The target is a BrnT family toxin from a Candidatus Woesearchaeota archaeon: MKFDIIRIDPLTERKIYEKHNILTKEIILVLKENRPIFKKVGGDQIIAIGLYNRYITIFFRYNPKKKQATITTAYPSDKKQIKYYKKIRM

The starting binder is a nanobody (VHH): QVQLVESGGGLVQAGDSLRLSCAASGRTFNIIRMGWFRQAPGKERERVASIDILSESTDYADSVKGRFTISRDNAKRTLYLQMNTLKPEDTAVYYCAAKKPYEDWYWGQGTQVTVSS

The site spans target strands carrying K39, V41, I47, I49, F59, T72 and Y75, bordered by helical H20, Q81 and Y84 and loop residue D78. Numbering is sequential along each chain, not by an antibody scheme. All structures and outcomes here are computed, and none is measured in the laboratory. Each mutant is compared with the baseline, the best design so far.

The first mutant changes the binder's L to I at position 54, E to Y at 56 and Y to I at 102. The calculation strongly disfavors it. In CDR2, L54 nestles among target I47, I49 and Y84, while E56 pairs with target K39. Reshaping the leucine and removing the charge may spoil both contacts, but the mutant has no reliable placement to inspect.

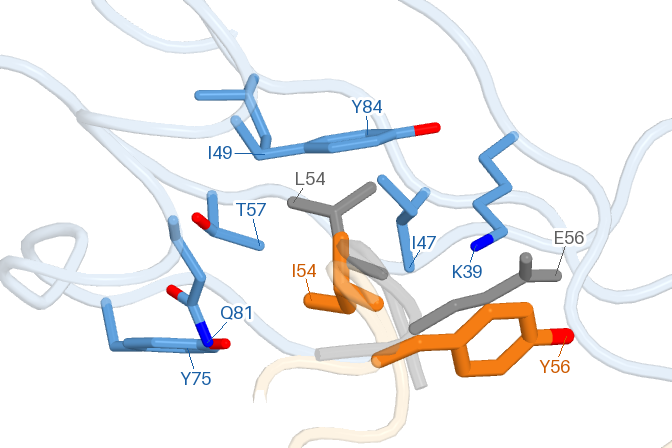
L to I at 54 and E to Y at 56 near target K39 and Y84, with old side chains gray, new ones orange and target residues blue. Each close-up shows one of several predicted models, with close polar atoms joined by dashes; the text counts only contacts that most of the models share.

Combining N to S at position 30, I to V at 32 and L to F at 54 gives a large predicted loss. In CDR1, N30 hydrogen-bonds to target T72, and I32 lies against target F59 and Y75. Shorter side chains might fall short of these partners, though the resulting geometry is uncertain.

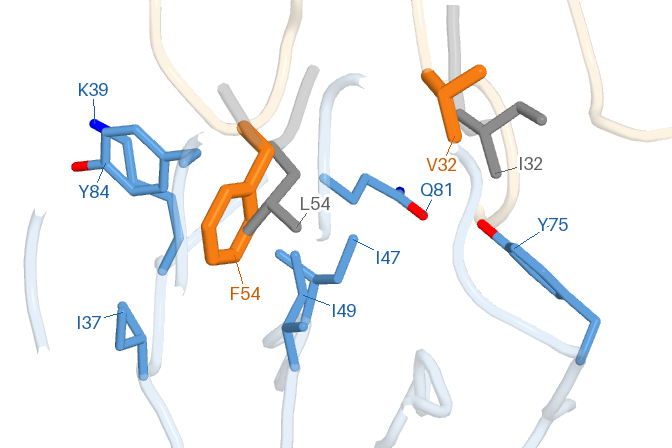
L to F at 54 and I to V at 32, with target I47, I49 and Y75.

With P to K at position 101, predicted binding is sharply reduced. This CDR3 proline rests on target Y75, and the lysine mutant cannot be placed confidently. Proline probably supplies both a compact nonpolar surface and a restrained loop.

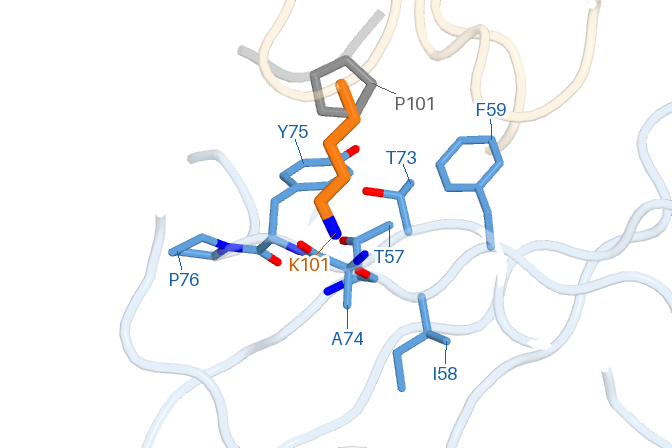
P to K at 101, overlaid on the baseline pose near target Y75.

Changing I to F at position 32 is favored by the calculation. Phenylalanine keeps the contact with target F59 but gives up target Y75. An aromatic pairing may help, although the contacts alone do not explain the gain. This mutant becomes the baseline.

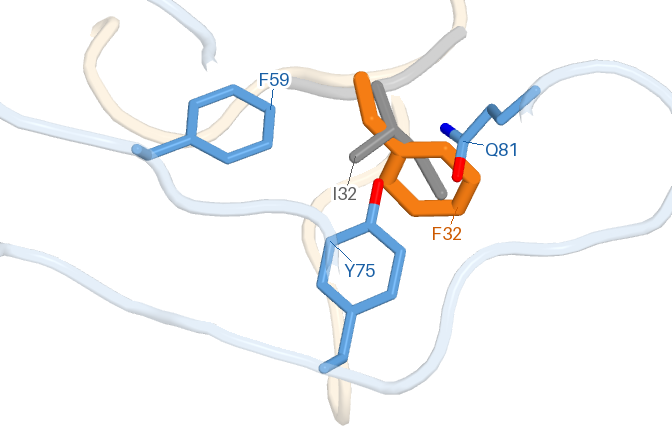
I to F at 32, beside target F59 and Y75.

A mutant with N to G at position 30, F to H at 32 and Y to F at 102 is expected to be a much weaker binder. Baseline Y102 hydrogen-bonds to target H20 and the backbone of target A74. Losing its hydroxyl, or the N30 amide, could be costly, but no dependable complex emerges.

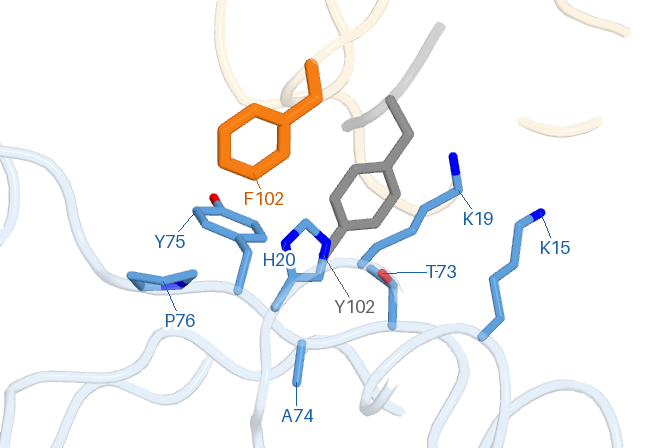
Y to F at 102, near target H20 and A74.

Pairing F to I at position 32 with Y to I at 102 brings a predicted loss. I102 still touches target K19 and H20 but lacks tyrosine's hydrogen bonds. The favored F32 is also undone, so either mutation could be responsible.

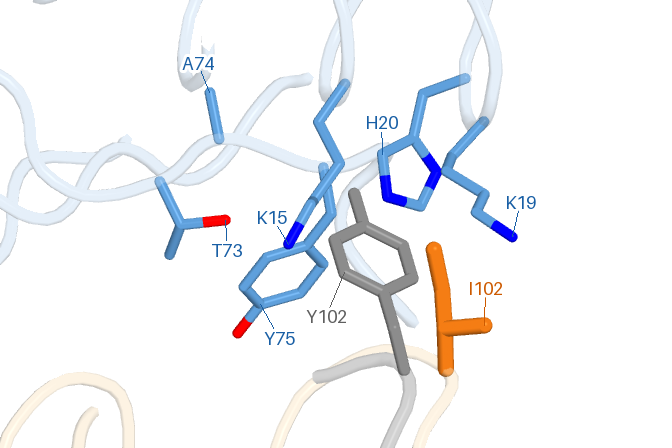
Y to I at 102, near target K15, K19 and H20.

The combination of L to M at position 54 and P to W at 101 is strongly disfavored. Flexible methionine may fit less snugly between target I47 and Y84, and tryptophan may crowd target Y75. The model is too uncertain to distinguish these possibilities.

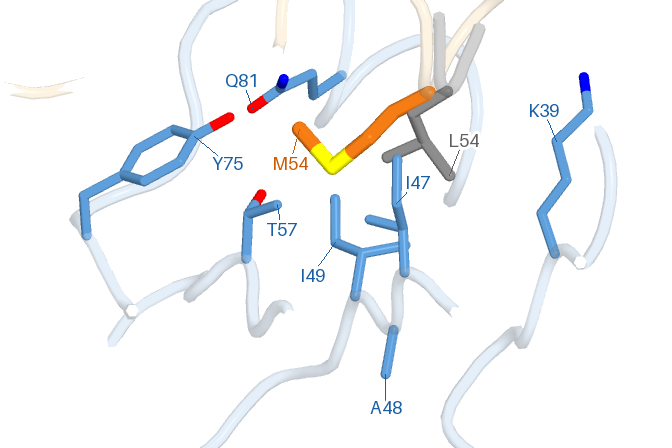
L to M at 54, overlaid on the baseline pose near target I47 and I49.

With F to I at position 32, R to E at 33 and S to T at 55, predicted binding is improved. I32 and T55 retain the contacts with target F59 and Y84, respectively. The salt bridge from R33 to target D78 disappears, and E33 finds no lasting partner. However, binder D52 trades its proximity to the like-charged target D78 for a salt bridge with target K80, which may compensate. All three mutations enter the baseline, their individual effects unresolved.

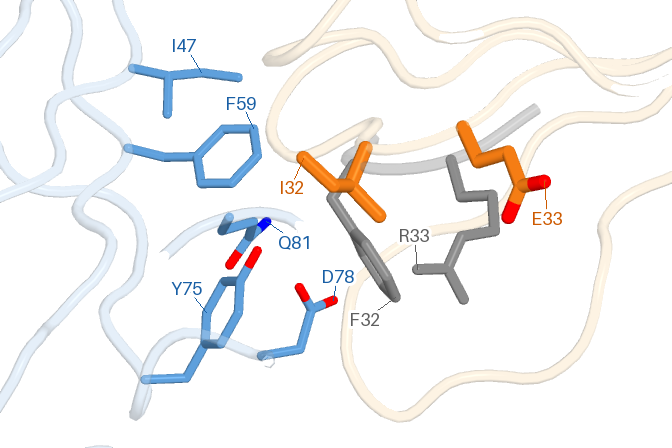
F to I at 32 and R to E at 33, with target F59 and D78.

Changing N to H at position 30 and T to E at 55 reduces predicted binding. H30 keeps a hydrogen bond to target T72, and E55 gains a salt bridge with target K87. Yet binder D52 loses its bridge to target K80, and framework R72 its bond to the backbone of target V41. These losses may outweigh the new charge pair.

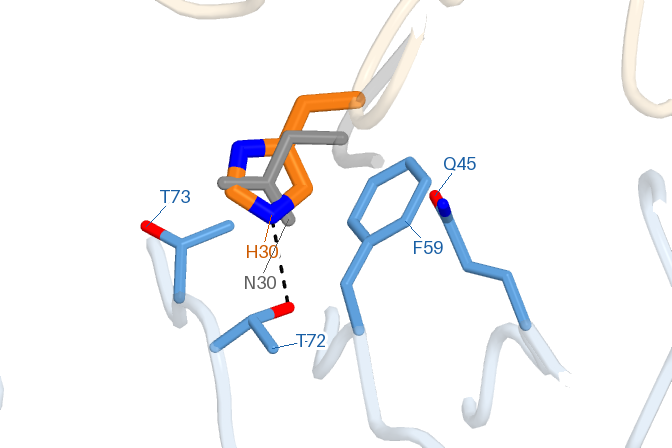
N to H at 30, with target Q45, F59 and T72.

On its own, N to L at position 30 produces a large predicted loss, with no trustworthy binding geometry. Leucine resembles asparagine in size, but its side chain cannot hydrogen-bond to target T72, suggesting that polarity matters here.

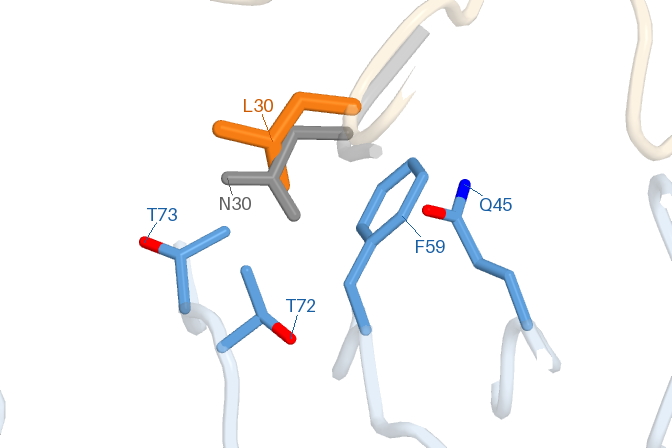
N to L at 30, beside target T72 and T73.

The next mutant carries N to R at position 30, I to M at 32 and E to H at 56, and the calculation heavily disfavors it. Its placement is unresolved. Arginine may be too long for the space by target T72, and histidine cannot replace the negative charge facing target K39.

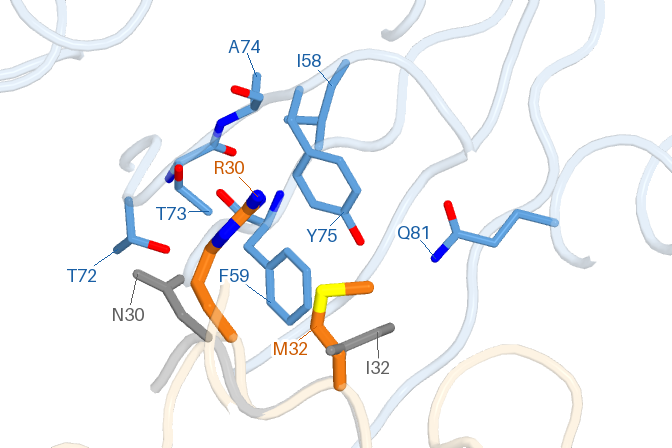
N to R at 30 and I to M at 32, overlaid on the baseline pose near target F59 and T72.

Mutating D to T at position 52 and L to D at 54 is expected to give a far weaker binder. No convincing complex forms in the model. The mutations remove the acid paired with target K80 and would put a charge beside nonpolar target I47, both plausible penalties.

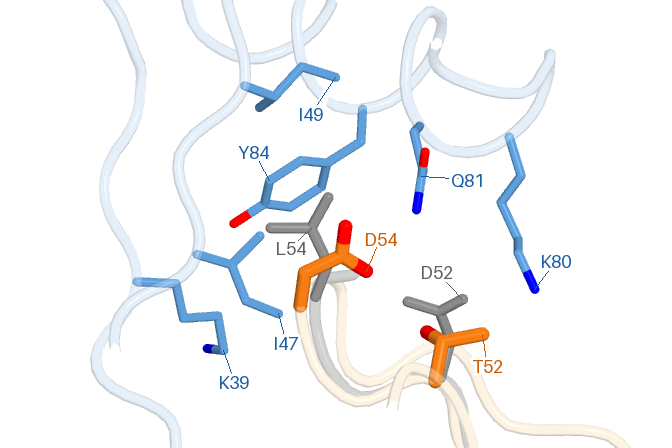
L to D at 54 and D to T at 52, with target I47, K80 and Y84.

For N to G at position 30 with L to F at 54, predicted binding is greatly reduced. F54 lies against target I47 and Y84 and also reaches target I37 and I49. G30, however, only grazes target F59 and T73 and loses the bond to target T72. Broader nonpolar contact apparently cannot offset this, though F54 could carry its own cost.

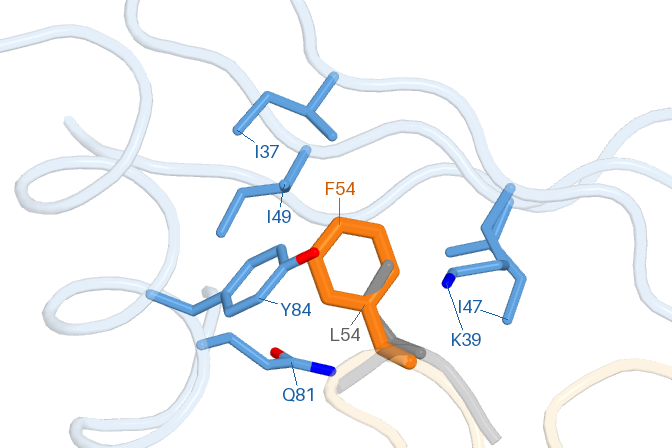
L to F at 54, among target I37, I47, I49 and Y84.

Together, T to I at position 28 and N to K at 30 yield a large predicted loss. Baseline T28 and N30 hydrogen-bond to target Q45 and T72, respectively. Disrupting these bonds may be why the model finds no secure position for the mutant.

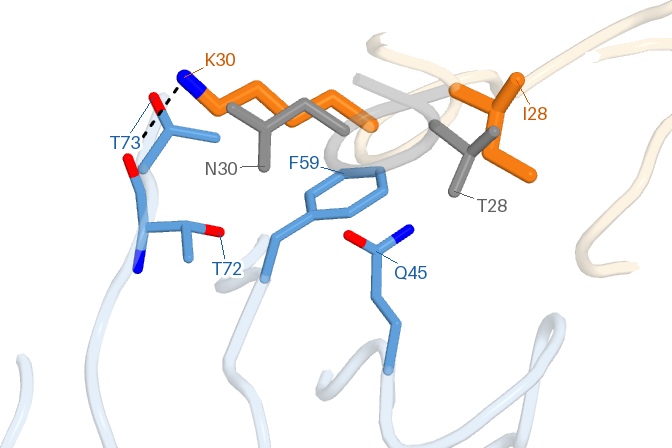
N to K at 30 and T to I at 28, with target Q45 and T72.

A mutant with I to K at position 32 and Y to N at 102 is expected to be a stronger binder. Residue 32 shifts from target F59 to Y75, where lysine could suit the aromatic ring. N102 replaces tyrosine's packing against target H20 and Y75 with a hydrogen bond to H20. Binder L54 also regains a backbone bond to target K39, while binder D52 loses its salt bridge. Neither mutation can be credited alone, and both join the baseline.

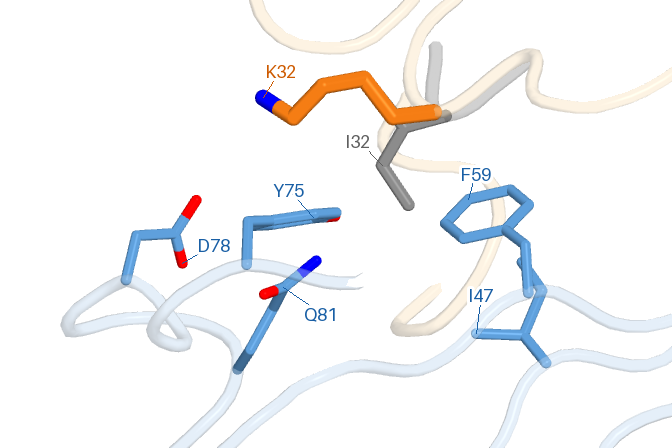
I to K at 32, with target F59, Y75 and D78.

Combining N to R at position 30, T to A at 55 and E to D at 56 is strongly disfavored by the calculation. The baseline residues engage target T72, Y84 and K39, respectively. A longer side chain at 30 and shorter ones in CDR2 could disturb all these contacts, but the mutant's arrangement remains uncertain.

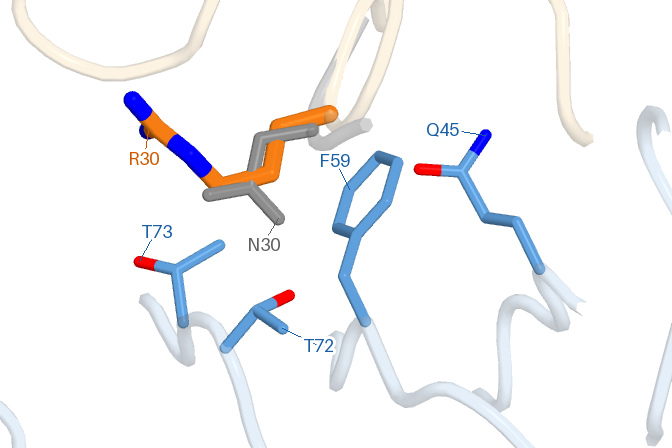
N to R at 30, near target F59, T72 and T73.

The best design carries I to K at position 32, R to E at 33, S to T at 55 and Y to N at 102. It has a confidently modelled interface and a large predicted gain over the start: QVQLVESGGGLVQAGDSLRLSCAASGRTFNIKEMGWFRQAPGKERERVASIDILTESTDYADSVKGRFTISRDNAKRTLYLQMNTLKPEDTAVYYCAAKKPNEDWYWGQGTQVTVSS

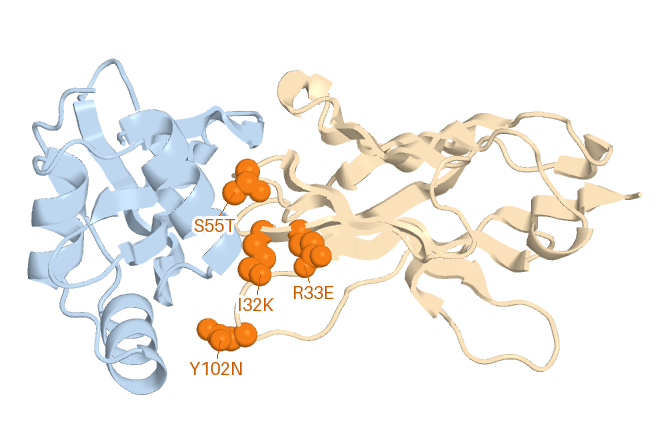
The final complex, with the target pale blue, the binder pale orange and side chains that differ from the start as orange spheres.

Against this target, the predictions favor nonpolar contacts surrounded by well-placed polar groups. Binder I53 and L54 cover the target's V41, I47 and I49 patch, T55 meets target Y84, and acidic E56 pairs with target K39. Framework R72 and R77 bond to the target backbone. Single mutations most clearly support keeping the small amide of N30 at target T72 and the compact ring of P101 at target Y75.

Position 32 accepts isoleucine, phenylalanine or lysine. K32 is favored together with a small polar N102, and E33 together with T55. The predictions argue against replacing N30 or putting long or bulky residues at 101. They also favor keeping L54 and E56, although those are only changed alongside other positions, and they do not reliably reward an added salt bridge.